Editing a nanobody against a DUF4325 domain-containing protein

Our target is a DUF4325 domain-containing protein from unclassified Bdellovibrionales, or possibly one domain of it: MKILMMNKYGSVLTGREFGKDTMEKIARNIEYPVCLDFLGVNSLGSSFADEVIIPIAKNQQNKITVQNVKTAVWDCLQDVATDGGIEIDRSIT

Our starting nanobody, numbered sequentially along its chain, is: QVQLVETGGGSVQAGDSLTLSCAASERIPRLFALGWYRQVPGKEREPVAALIVSDGSTNYADSVEGRFTISRDNAKNTMYLRMSSLKPEDTAVYYCAAYEPEDELFVTEYWGQGTQVTVSS

This is the structural model for those sequences.
């Protein structure tokens, strides 16, 4: 499973337009399945997650693994996963 | 091939301090991040601390924040985890990891073999 480091895009990942721009960059070279690593990410917005996490999960059977998530980031991811109908696991590497 | 070796584990009493070391067998020319993880038998491995190399920023699990400190010595290819105010709940095998860019999106992980920390009440 390939590991994508989300901190590459910043420590604060918020905003729908930023999410769309970020996903466009990711989509050029992504290989599935991927695990998303949130090391150094302090804040995650639901609009950003809608535009990035949901499309990624849909390309891997509606499942996604995340790691190194702070409590606030994890809470956001769980809410987005529930609303978007995807399975999300917080796991070790 | 790069190998990571953890040292500094052992048995201590609650409230004691320990410092773990993680030495790389050779220099990793380009590092993205370094991390410490721990695992209790029968449970999943969990992240403990991490350091982003480019800006030196750190991240900690809520359960250890304020008690543990990750640091790095570039000259020795070594990273450290200083653990203070240890609790029985900190008993685990501790693993170090290094993250090297593989391409524009992905990283390669290097893992150590682990060192046992046991904290008695």

Every structure and effect on binding here is a prediction model's presumably sensible guess, and none has been measured.

We begin with Glu104→Tyr in the binder's CDR3, where the glutamate has a backbone hydrogen bond with target Lys8. The modelled interaction gets weaker, so the starting design remains our best so far, the incumbent. The variant cannot be placed reliably, which leaves the cause open.

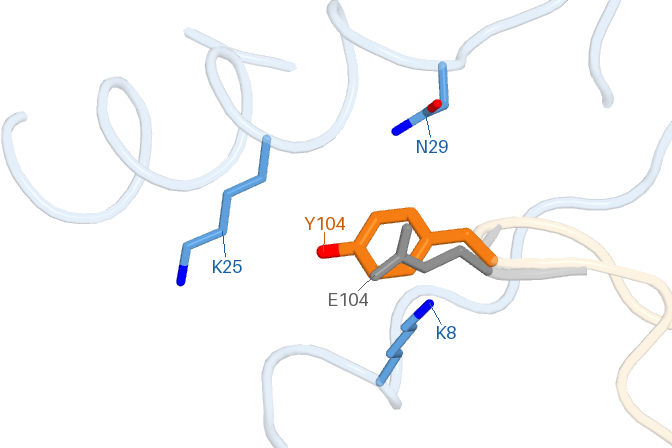
Glu104→Tyr, with the old side chain in gray, the new one in orange, and target Lys8, Lys25 and Asn29 in blue. These views use one predicted model apiece and draw its polar contacts as dashes; only those that persist from model to model count as bonds in the text.

Next comes Phe32→Met + Leu105→Phe. Phe32, in CDR1, rests on target Met5, while Leu105, in CDR3, nestles against target Ile26, Asn29 and Ile30. This variant is far less likely to bind, by the model. No convincing complex emerges. The ring may be too bulky for the leucine's site, though either edit could be responsible.

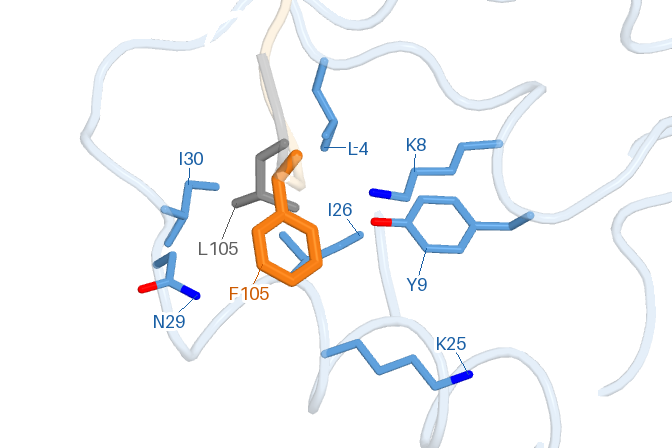
Leu105→Phe beside target Ile26, Asn29 and Ile30.

Now take Phe32→Gln + Asp103→Gly. Phe32 lies on target Met5, and Asp103, in CDR3, sits near another negative charge, target Glu31. The modelled interaction gets stronger, and this becomes the incumbent. Gln32 keeps the Met5 contact and adds a hydrogen bond to target Asn7, while Gly103 has no lasting partner. The new bond, relief from repulsion, or both could explain the gain.

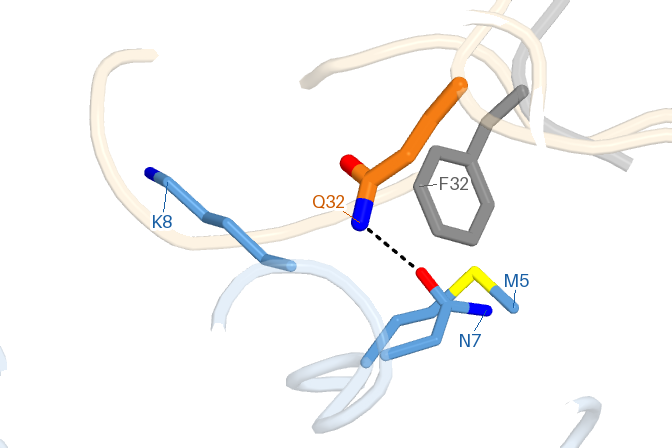
Phe32→Gln beside target Met5, Asn7 and Lys8.

On that background we try Leu34→Glu + Leu105→Tyr. Leu34, in CDR1, only grazes target Leu39, and Leu105 now touches target Leu4 along with its earlier partners. By the model, binding becomes much less likely. The variant has no dependable placement. A charge near a greasy surface could be costly, as could an oversized ring at 105.

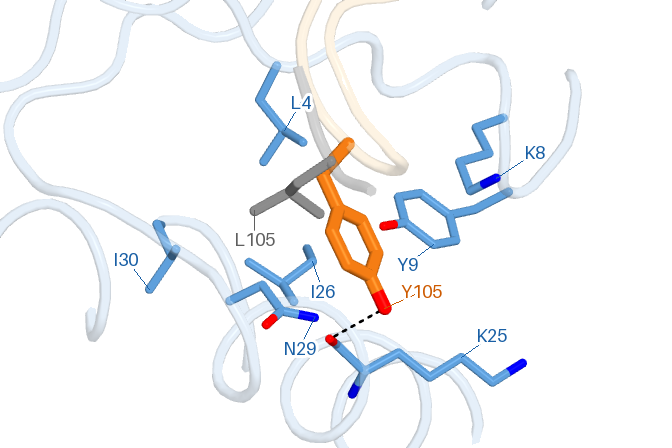
Leu105→Tyr among target Leu4, Ile26, Asn29 and Ile30.

Consider Glu102→Gln + Phe106→Lys, both in CDR3. Glu102 forms a salt bridge with target Lys2, and Phe106 spreads across target Lys2, Ile3, Leu4, Ile30, Glu31 and Val34. The modelled interaction weakens sharply, and the binder's position becomes uncertain. Plausibly the pair gives up a charge attraction while pushing a lysine into a largely hydrophobic patch.

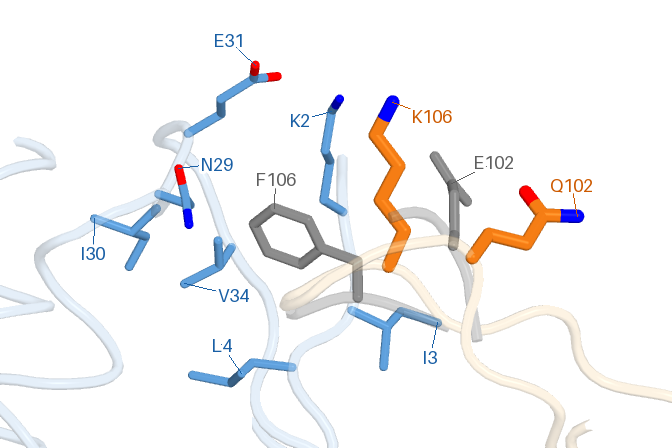
Glu102→Gln + Phe106→Lys with target Lys2, Leu4, Ile30 and Val34.

Tyr99→Arg + Glu102→Tyr also sits in CDR3. Tyr99 leans on target Met5 and Leu39, and Glu102 pairs with target Lys2. The model finds this variant far less likely to bind and cannot dock it with confidence. Arginine probably suits those nonpolar neighbours poorly, and tyrosine cannot form the salt bridge, but we cannot separate the effects.

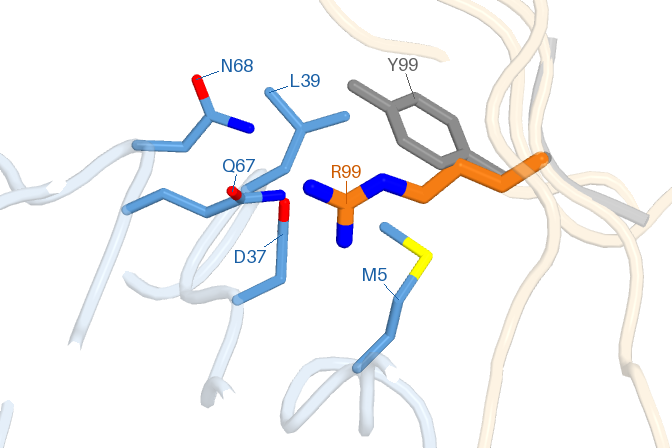
Tyr99→Arg, laid onto the incumbent's pose, near target Met5, Asp37 and Leu39.

In CDR1 we have Ala33→Asp + Leu34→Met. Ala33 just brushes target Met5 and Asn7, as Leu34 does target Leu39. Here the modelled interaction gets weaker, and the incumbent stays. Asp33 now presses on Met5, while Met34 still hardly reaches Leu39. Shielding an acid from water may carry a cost, though the contacts give no clear explanation.

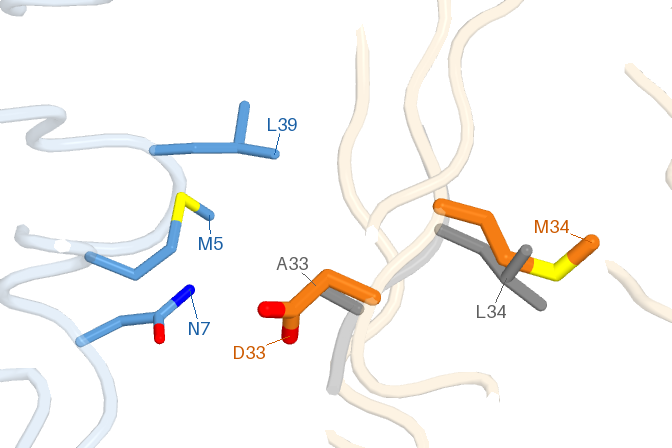
Ala33→Asp + Leu34→Met beside target Met5, Asn7 and Leu39.

The next variant is Asn59→Arg + Leu105→Arg. Asn59, in CDR2, touches target Gly40 and hydrogen-bonds to target Asn42 and Lys70, while Leu105 occupies its mostly hydrophobic site. Binding is much less likely, by the model, and no trustworthy arrangement appears. One arginine may be repelled by Lys70, and the other may bury its charge.

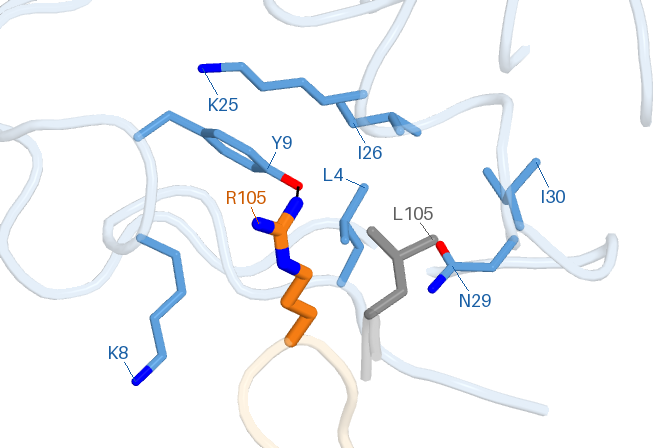
Leu105→Arg among target Leu4, Lys8, Ile26 and Ile30.

What about Asn59→Leu + Leu105→Tyr, starting from those same contacts? The modelled interaction becomes far weaker, with no reliable structure to inspect. Leucine cannot make the asparagine's side-chain hydrogen bonds. Tyr105 has now appeared in two large setbacks, which casts suspicion on it without isolating it.

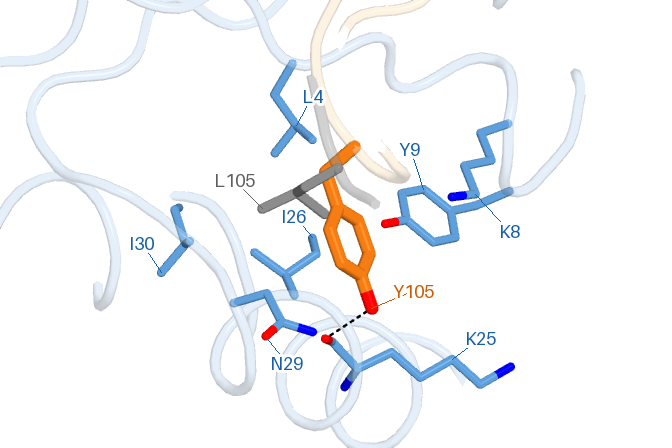
Leu105→Tyr near target Tyr9, Ile26, Asn29 and Ile30.

We turn to Ser54→Arg + Tyr99→Trp. Ser54, in CDR2, has no consistent contact with the target, and Tyr99 covers target Met5 and Leu39. This variant is more likely to bind, by the model, and takes over as incumbent. Arg54 hydrogen-bonds to the backbone of target Asn7 and touches target Lys8. Trp99 keeps the tyrosine's partners, perhaps covering them more fully. Binder Ile52 also gains target Leu39 and Gly40, while binder Asn59 lets go of target Gly40 and Asn42. Either edit could supply the benefit.

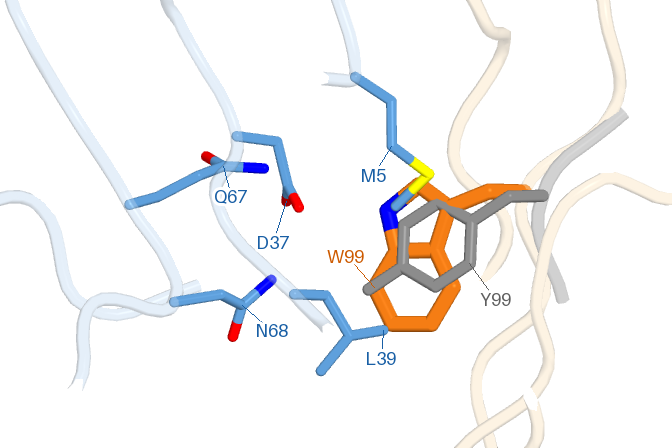
Tyr99→Trp with target Met5, Leu39 and Asn68.

Then comes Leu105→His + Phe106→Leu. Leu105 contacts target Leu4, Ile26, Asn29 and Ile30, and Phe106 covers the adjoining patch around target Ile3 and Val34. The modelled interaction gets much weaker, and neither edit is kept. No settled complex emerges. Histidine may be too polar for one site, and leucine too small for the other.

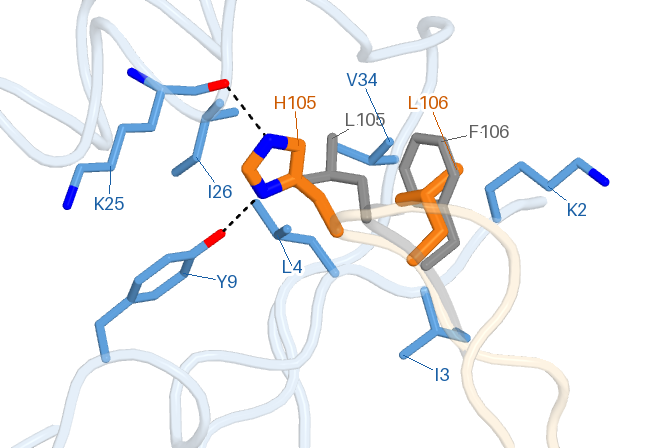
Leu105→His + Phe106→Leu with target Ile3, Leu4, Ile26 and Val34.

Now we try Asn59→Asp alone, where the asparagine hydrogen-bonds to target Lys70. The modelled interaction strengthens, and the edit joins the incumbent. The hydrogen bond becomes a salt bridge. Aspartate has nearly the same shape, so it probably adds charge attraction without disturbing the fit.

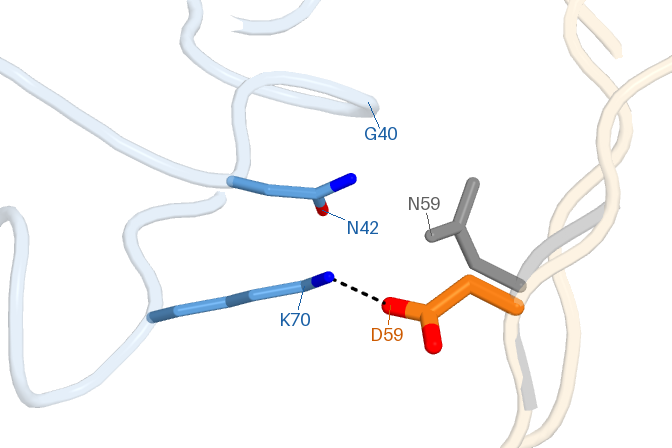
Asn59→Asp beside target Gly40, Asn42 and Lys70.

Next is Gln32→Tyr + Asp59→Asn. Gln32 hydrogen-bonds to target Asn7 and the backbone of target Met5, and Asp59 pairs with target Lys70. By the model, this variant is far less likely to bind. Tyr32 still touches Met5 but trades those bonds for one to the backbone of target Lys8, and Asn59 shifts to target Gly40 and Asn42. The lost salt bridge probably contributes, and the ring may also unsettle nearby packing.

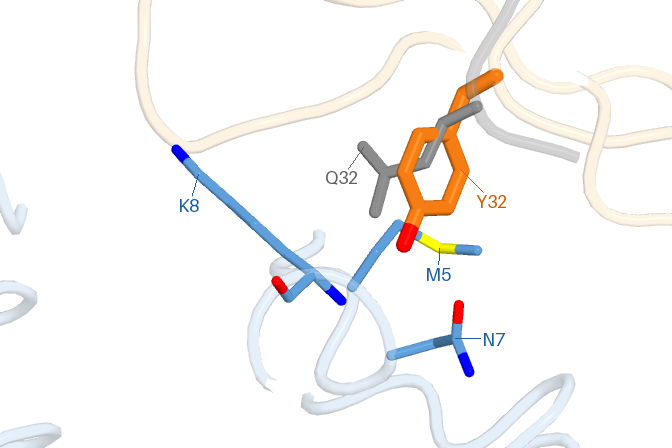
Gln32→Tyr beside target Met5, Asn7 and Lys8.

In Arg54→Gln + Leu105→Lys, we replace the arginine bonded to the backbone of target Asn7 and the leucine lying against target Leu4, Ile26, Asn29 and Ile30. The modelled interaction weakens greatly, leaving the binding geometry unclear. A charge among those hydrophobic residues is a likely problem, although losing Arg54 may matter too.

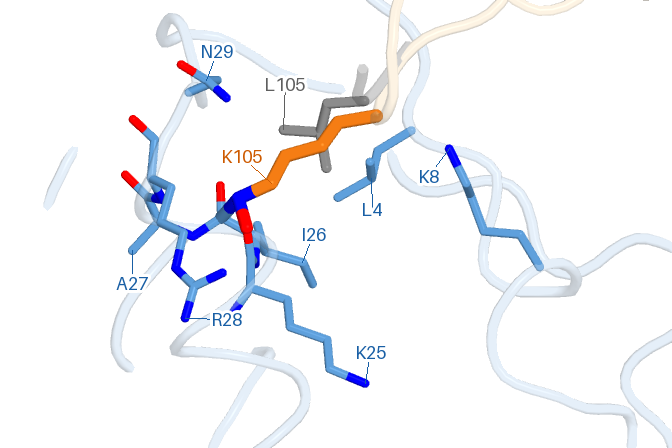
Leu105→Lys near target Leu4, Lys25, Ile26 and Asn29.

Glu102→Ile changes only the salt-bridge partner of target Lys2. Binding becomes far less likely, by the model. Ile102 finds no stable contact, which suggests that this charge pair is an important anchor.

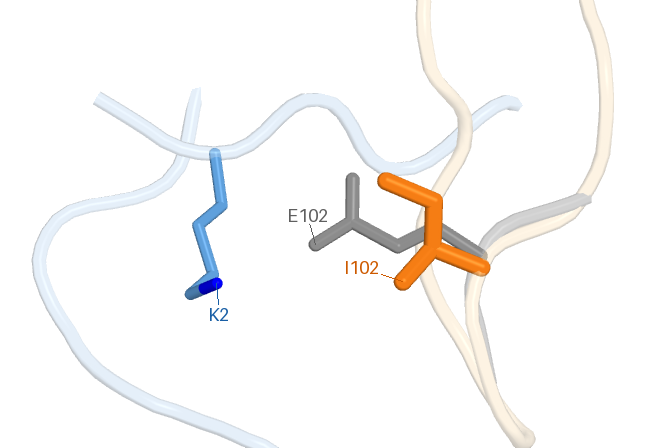
Glu102→Ile beside target Lys2.

Trp99→Tyr restores the original residue where tryptophan rests on target Met5 and Leu39. The modelled interaction gets far weaker, so Trp99 stays. Tyrosine touches the same residues, but binder Ile52 loses its contact with Leu39. The larger ring may hold this cluster together, though so small a change in contacts only partly explains the drop.

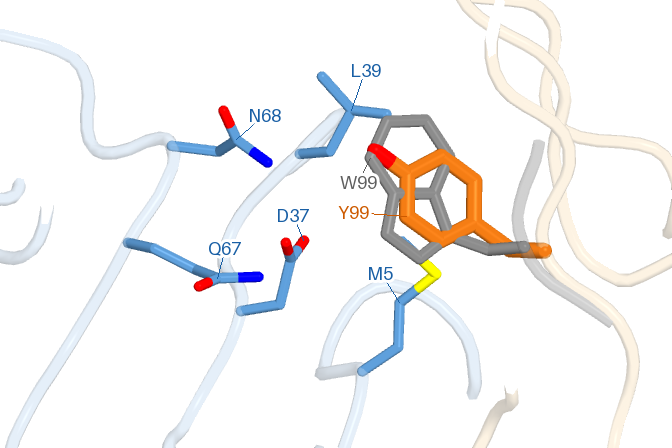
Trp99→Tyr with target Met5, Leu39 and Asn68.

The best design overall carries Phe32→Gln + Ser54→Arg + Asn59→Asp + Tyr99→Trp + Asp103→Gly, and by the model it is far more likely to bind than the start. Its sequence is: QVQLVETGGGSVQAGDSLTLSCAASERIPRLQALGWYRQVPGKEREPVAALIVRDGSTDYADSVEGRFTISRDNAKNTMYLRMSSLKPEDTAVYYCAAWEPEGELFVTEYWGQGTQVTVSS

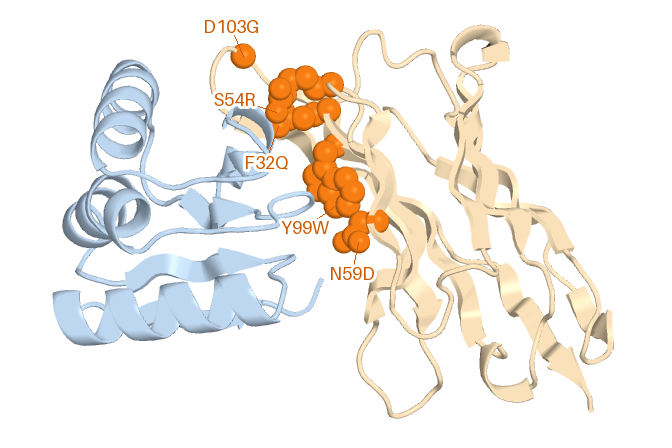
The final complex, with the target in pale blue, the binder in pale orange, and side chains that differ from the start as orange spheres.

So what does this target want? The predictions favor a hydrophobic CDR3 core, with binder Leu105 and Phe106 on the patch around target Leu4 and Ile30, binder Val107 paired backbone to backbone with target Ile3, and binder Trp99 over target Met5 and Leu39. Around that core they favor acids at binder positions 59 and 102, facing target Lys70 and Lys2. They also favor hydrogen bonding near target Asn7 through binder Gln32 and Arg54, and an uncharged glycine at binder position 103, although those edits are never tested alone.

The predictions argue against removing either salt bridge, shrinking Trp99, or bringing charges onto the hydrophobic patches. Every variant that replaces Leu105 or Phe106 has a much weaker modelled interaction, always alongside a second edit, so the cautious choice is to keep both.